# Binder variants against cathepsin L1-like from Endopterygota

Target sequence: MVIHPKAGDCKYQERLSVANITSWTILPARDERALEAAVATIGPIAASVNASPKTFQLYHSGVYDDPACTSDKVNHAMLIVGYTKNAWILKNWWGTGWGEDGYMRLRKGKNRCGIANYAGYAKI

Starting minibinder: MWRLLQYEEDRDGTAMYVYYDDDLNAKMMIFRFKDRNGKYVYAAHVFFKDDDGDDYDVEMYFFFFFHH

The predicted pose of the binder on its target:
């Protein structure tokens, strides 16, 4: 697999060789029930989040639920690897010193940080 | 042109790439991970910088491309 994205308007695609893409799935916006079902049936799901609040950037442990982490913008992507009744479990890429060994538990049920705004995946 | 800023791969085969394009002032994050059947799935998220601020304001796009 070769990853060599090119710039275009707001999307583009580059291929060195081609397998058929069978589907794109974009989950319904702000629908955390649909997101929960997708994580349960597909496995991990990439999601965009609002990572702007200082409390997000300084997150160390616990269930993150700062109201300043609004859903009106997203600026960072993380991988949803699971969930509990009360929290999404997200993998971040800021090293193991951030959060809970590089992971965040994000309050579930409030679209906190825009977690359900732009989630999706593609299957081969 | 996209420049690779960061690459990470975990022991379970999950990988993440971060690219930046200076002309577009944009960041692209590409994930590779396995679904429940052990097949690889890819996702890409693109974020553009706001002219008025330090934070990214974004339209998110999914771009998918594959090798056999």
């Amino acid at each position: 697999m070769v990853i060599h994205p090119k710039a275009g308007d707001c999307k583009y695609q580059e291929r060195l060789s081609v397998a058929n893409i069978t589907s794109w799935t974009i989950l319904p916006a702000r629908d955390e029930r649909a997101l929960e079902a997708a994580v349960a049936t597909i496995g991990p799901i990439a999601a965009s989040v609002n990572a702007s609040p200082k409390t997000f950037q300084l997150y160390h442990s616990g269930v993150y639920d700062d109201p300043a982490c609004t859903s009106d913008k997203v600026n960072h992507a993380m991988l949803i690897v699971g969930y509990t009744k009360n929290a999404w479990i997200l993998k971040n890429w800021w090293g193991t010193g951030w959060g809970e060994d590089g992971y965040m538990r994000l309050r579930k049920g409030k679209n906190r940080c825009g977690i359900a705004n732009y989630a999706g995946y593609a299957k081969i | 042109m996209w420049r690779l800023l960061q690459y990470e791969e975990d022991r379970d085969g999950t990988a993440m790439y971060v690219y930046y394009d200076d002309d577009l002032n944009a960041k692209m994050m590409i994930f590779r991970f396995k679904d429940r059947n052990g097949k690889y799935v890819y996702a890409a998220h693109v974020f553009f910088k706001d002219d008025d601020g330090d934070d990214y304001d974004v339209e998110m796009y999914f771009f998918f491309f594959f090798h056999h």

All structures and binding outcomes here are computational predictions, and none has been measured.

## 1. F65I

Binder loop residue Phe65 only grazes target Met1. Isoleucine is predicted to be harmless, and the starting design remains the template for further variants. Ile65 grazes Met1 too, suggesting that neither side chain contributes much.

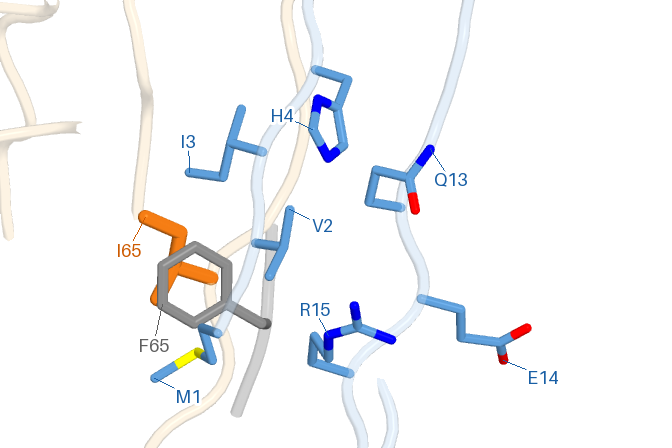
F65I near target Met1, Val2 and Ile3, with the old side chain gray, the new one orange and target residues blue. Only one of the repeated predictions is pictured each time, with dashes for its possible hydrogen bonds; the text follows the consensus of the predictions, so the two can differ.

## 2. F47Y

Phe47, on binder strand 4, rests against target Ser48 and Val74 through Ala77. Tyrosine is predicted to be tolerated, leaving the template unchanged. It hydrogen-bonds to target Ser48 and the backbone of His76 and Ala77, but leaves Val74 as the binder shifts. Lost packing may offset the new bonds.

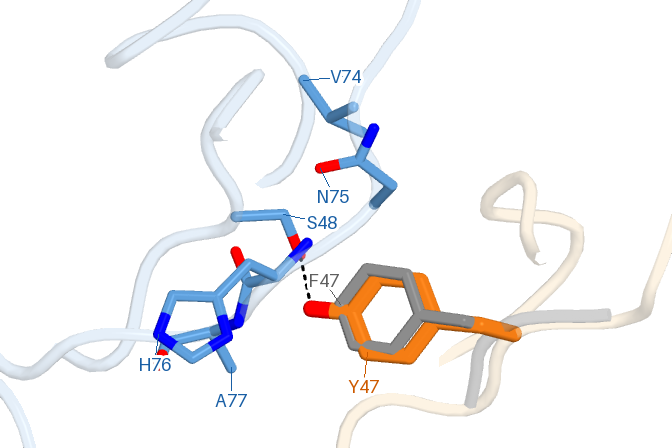
F47Y with target Ser48 and Val74 through Ala77.

## 3. D10N

Asp10, on binder strand 1, forms a salt bridge with target Lys91. The asparagine variant matches the template in silico and is not kept. Neutral Asn10 hardly reaches Lys91, but new contacts elsewhere in the shifted complex may compensate.

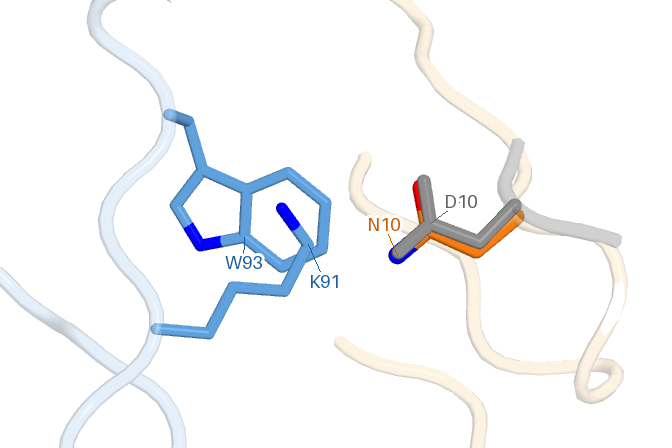
D10N beside target Lys91 and Trp93.

## 4. F64R

Binder loop residue Phe64 lies against target Tyr121 and Ala122. Arginine is expected to help greatly, and this variant becomes the template.

Arg64 only brushes target Ala19, Ile21 and Ile124. The binder repositions, however: its Arg36 hydrogen-bonds to the target's Thr41 backbone, while its Met60 and Tyr61 meet target Ile26 and Ile3, respectively. The gain may come from this new seating, with a charged side chain better suited to a partly exposed loop.

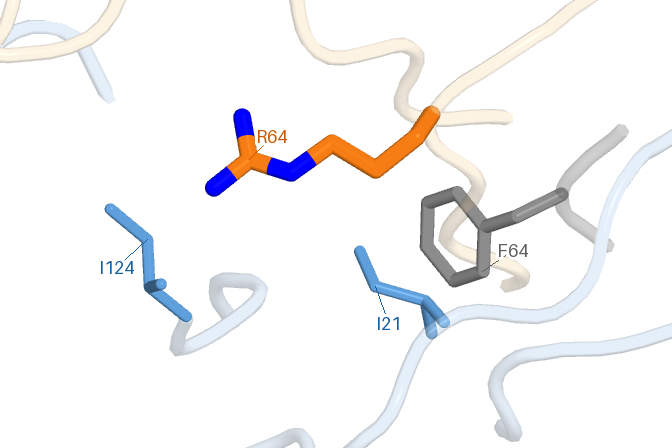
F64R near target Ile21 and Ile124, with the old binder overlaid on the new pose.

## 5. F33Y

Phe33, on binder strand 3, contacts target Pro44 and Leu79. Adding a hydroxyl is predicted to be harmful, so phenylalanine stays. Tyr33 keeps both partners, but a few contacts elsewhere disappear, including a hydrogen bond from binder His45 to the target's Ala46 backbone. This nonpolar patch probably accommodates a hydroxyl poorly.

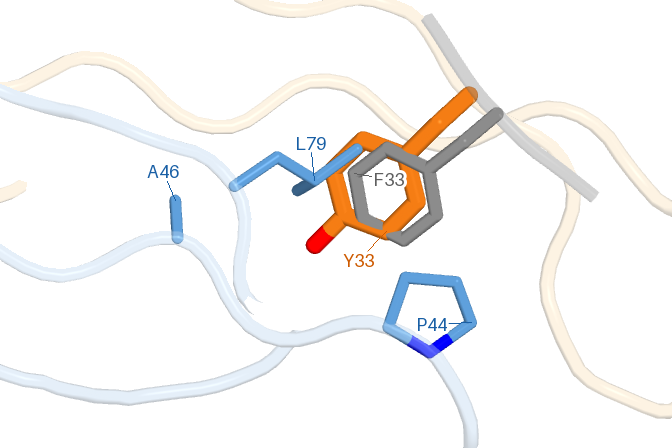
F33Y with target Pro44, Ala46 and Leu79.

## 6. D55V

Asp55, in a binder loop, skims target Lys73, Val74 and Asn75. The valine variant outperforms the template in silico and replaces it. Val55 settles against target Asn75 as the pose adjusts. A small nonpolar group likely sits there more easily than a carboxylate, which is costly to strip of water.

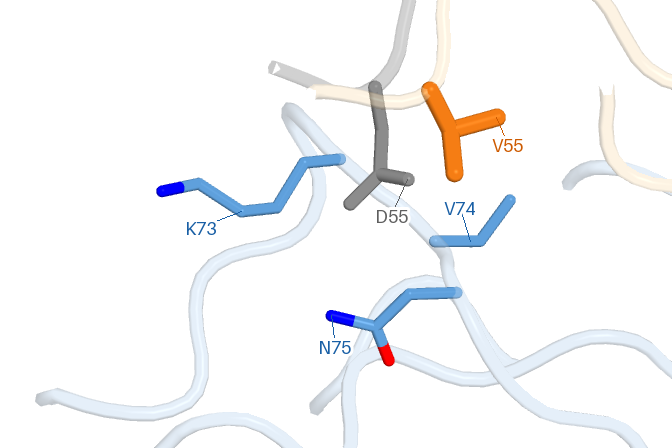
D55V beside target Lys73, Val74 and Asn75.

## 7. R64E

In the template, binder Arg64 makes only glancing contact with target Ile124. Reversing its charge is expected neither to help nor to hurt, and arginine stays. Glu64 packs against Ile124, and neighboring binder Phe65 gains a backbone hydrogen bond with target Ala19. Since either charge serves, the earlier gain probably reflects exchanging phenylalanine for a polar residue.

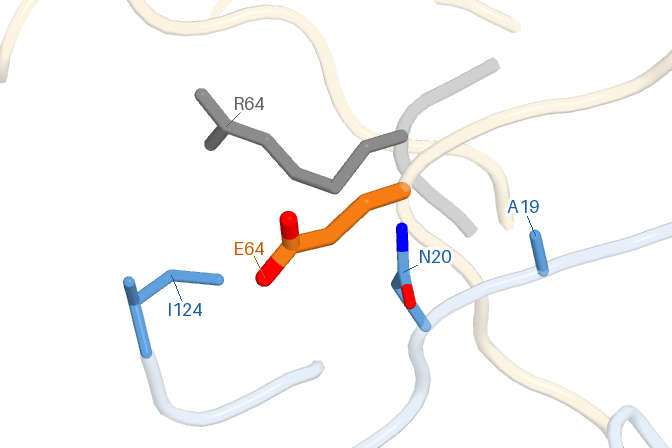
R64E near target Ala19, Asn20 and Ile124.

## 8. F63Y

Phe63, on binder strand 5, leans on target Ile3. The replacement is predicted to be harmless but is not adopted. Tyr63 loosens that contact while binder Phe66 picks up target Ala19, so close packing here seems dispensable.

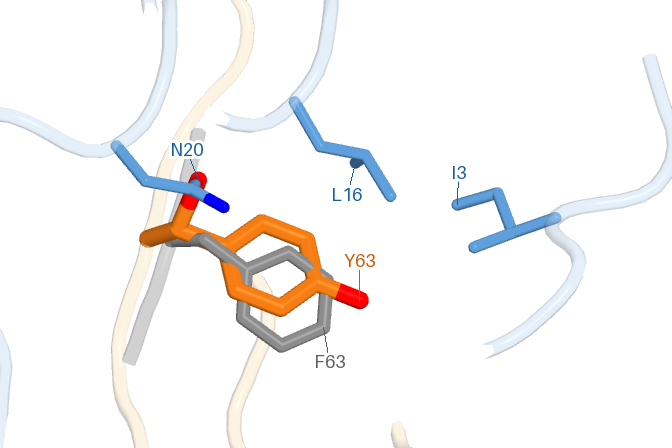
F63Y near target Ile3, Leu16 and Asn20, with the old binder overlaid on the new pose.

## 9. D57L

Asp57, on binder strand 5, has no consistent target partner. Leucine is predicted to be severely damaging, and the template stands.

Leu57 finds no partner either, but the binder moves. Its Phe31 and His45 lose interactions with target Ala46, and its Arg36 loses a backbone hydrogen bond with target Ile42. A hydrophobic group here may disturb the binder's seating indirectly.

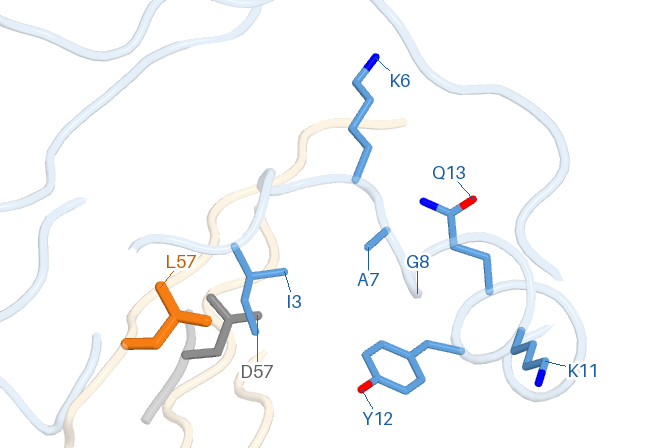
D57L with target Ile3, Lys6, Lys11 and Tyr12.

## 10. D57K

The same binder aspartate, without a lasting target contact, now becomes lysine. This replacement is predicted to be tolerated, and the template keeps Asp57. Lys57 also stays free of the target. Alongside the leucine result, this suggests that polarity matters more than the sign of the charge.

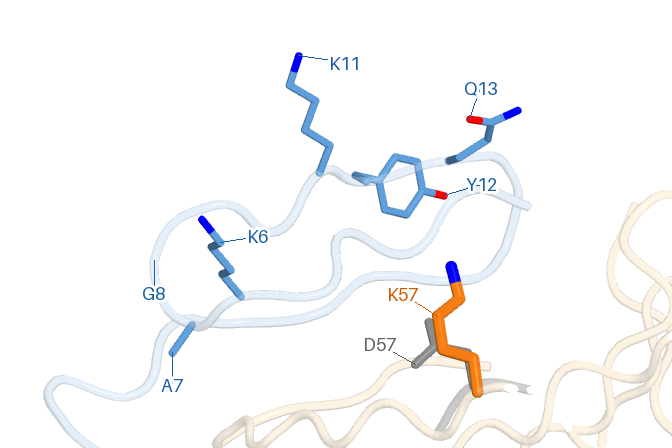
D57K with target Lys6, Lys11 and Tyr12.

## 11. T14Y

Thr14, on binder strand 2, touches target Lys91 and Trp93. In silico, the tyrosine variant performs about as well as the template, which is retained. The ring keeps Trp93 and trades Lys91 for target Leu79 and Val81. Binder Arg36 meanwhile loses its backbone bond with target Ile42, possibly cancelling any benefit.

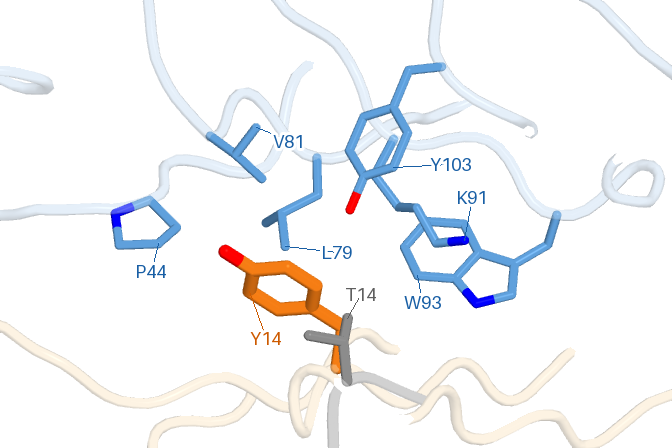
T14Y among target Leu79, Val81, Lys91 and Trp93.

## 12. D57F

Phenylalanine replaces binder Asp57, which engages no target residue steadily. The variant is expected to hurt predicted binding badly and is dropped. Phe57 gains no stable contact, and binder Glu8 and Tyr61 come away from target Trp93 and Met1. Those losses hardly explain so large an effect, but the three replacements together suggest that position 57 needs a water-friendly side chain.

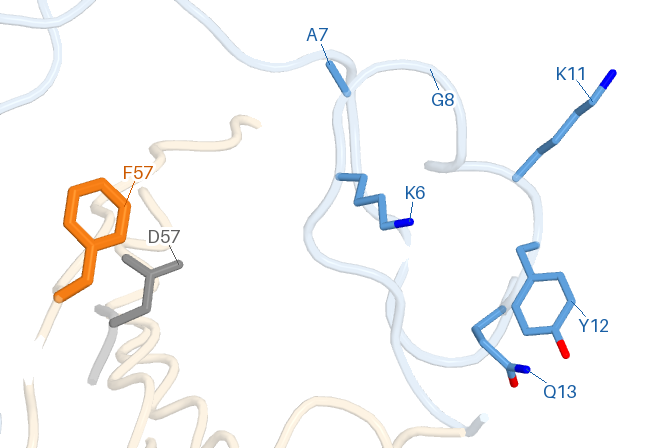
D57F with target Lys6, Lys11 and Tyr12.

## 13. D35L

Asp35, on binder strand 3, lightly touches target Ile42 and Ile124. Leucine is predicted to be advantageous and joins the template. Leu35 packs against Ile124, and binder Asn37 gains a hydrogen bond to that residue's backbone. An aliphatic side chain probably suits these isoleucines better than a charged one.

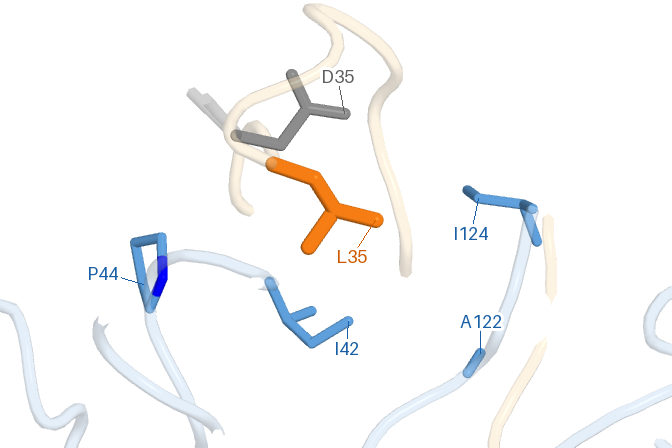
D35L among target Ile42, Pro44, Ala122 and Ile124.

## 14. Y40W

Tyr40, on binder strand 4, scarcely reaches target Ile124. Tryptophan is predicted to be harmless, with no change of template. The larger ring makes the same marginal contact, so its extra surface apparently goes unused.

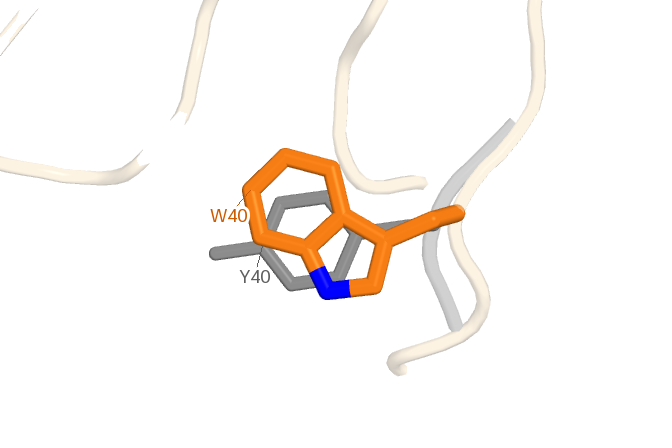
Y40W, with no target residue close enough to be drawn.

## 15. H67R

His67, in the binder's tail, holds no steady contact with the target. Arginine is expected to make little difference and is not carried forward. Arg67 forms a backbone-to-backbone hydrogen bond with target Ser17, which may be worth little in a flexible tail.

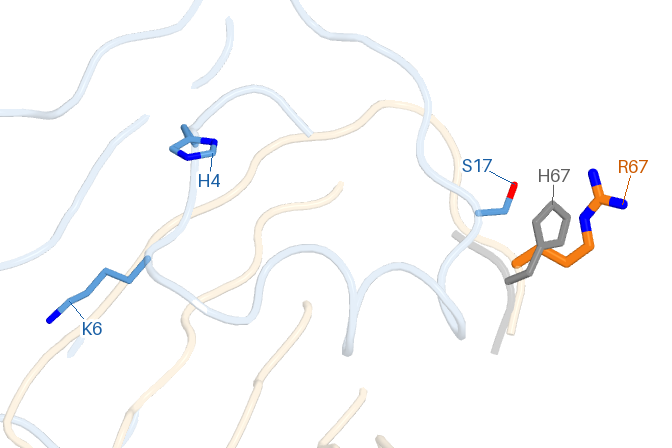
H67R near target His4, Lys6 and Ser17.

## 16. M60W

Met60, on binder strand 5, nestles against target Ile26, Tyr118 and Ala119. The tryptophan variant underperforms in silico by a wide margin, so methionine stays. Trp60 exchanges Tyr118 for target Gly120, while binder Asp10 loses its hydrogen bond to target Trp93 and binder Val41 leaves target Ile124. The rigid indole may be too bulky for a site that flexible methionine fits.

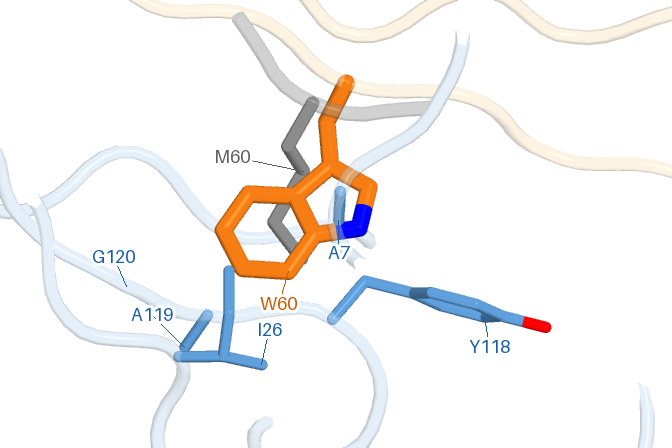
M60W among target Ile26, Tyr118, Ala119 and Gly120.

## 17. H68R

The binder's terminal His68 lacks a persistent target partner. Its replacement is predicted to be tolerated, and the template is unchanged. Arg68 is equally unattached, which likely explains the indifference.

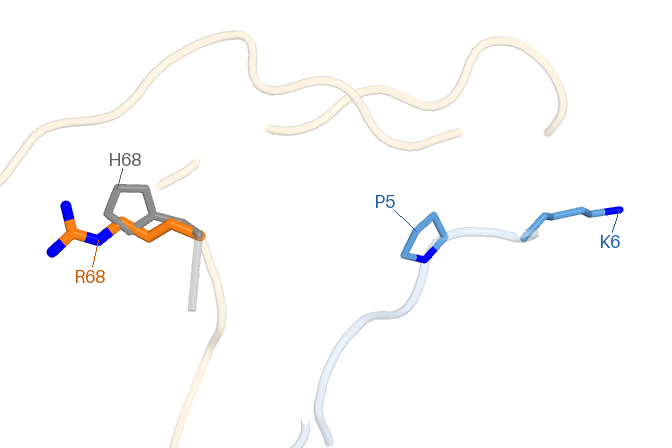
H68R near target Pro5 and Lys6.

## 18. F62S

Phe62, on binder strand 5, spans target Ile21, Trp24, Gly120, Tyr121 and Ala122. Serine is expected to hurt and is not kept. Ser62 retains only Trp24 and Ala122, probably leaving much of this largely hydrophobic patch uncovered.

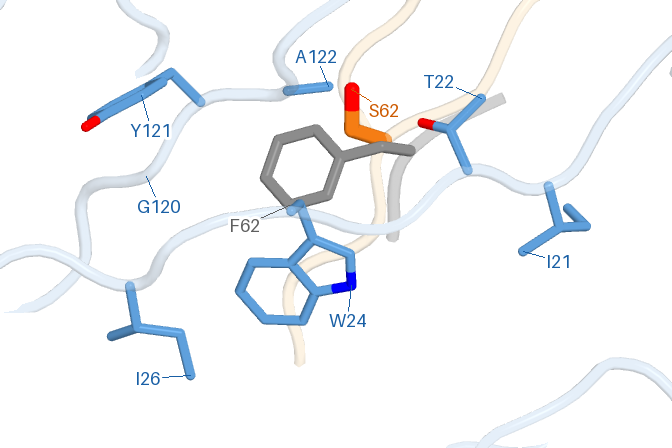
F62S among target Ile21, Trp24, Gly120, Tyr121 and Ala122.

## The best design and what the predictions favor

The best design carries F64R, D55V and D35L and far outperforms the start in silico, with a confidently modelled interface.

Final sequence: MWRLLQYEEDRDGTAMYVYYDDDLNAKMMIFRFKLRNGKYVYAAHVFFKDDDGDVYDVEMYFFRFFHH

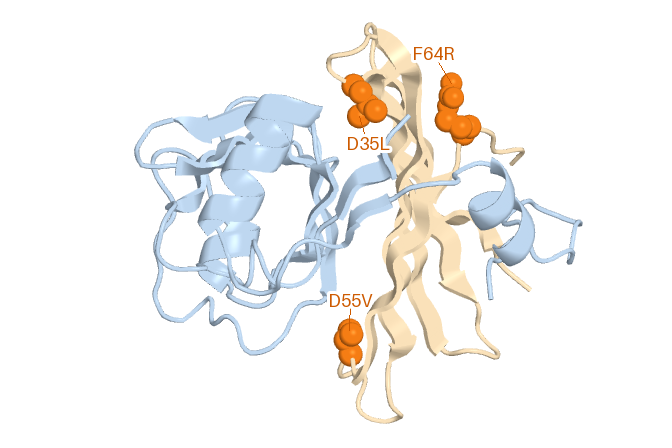
The final complex, with the target pale blue, the binder pale orange and side chains that differ from the start as orange spheres.

The predictions favor binder strands that lay well-sized nonpolar side chains on the target. Position 33 prefers phenylalanine to tyrosine against target Pro44 and Leu79. Position 60 prefers methionine to tryptophan beside target Ile26, and position 62 prefers phenylalanine to serine over target Ile21 and Trp24. Position 47 accepts either phenylalanine or tyrosine. Binder Phe31, Arg36 and His45 also make extensive modelled contacts, though no variant tests them directly.

At the edges, the predictions favor aliphatic residues over aspartate at binder positions 35 and 55, facing target Ile124 and Asn75. Binder positions 57 and 64 instead do well with a charge of either sign. The choices to avoid are leucine or phenylalanine at 57, phenylalanine at 64, a bulky ring at 60, a hydroxyl at 33 and a small polar residue at 62.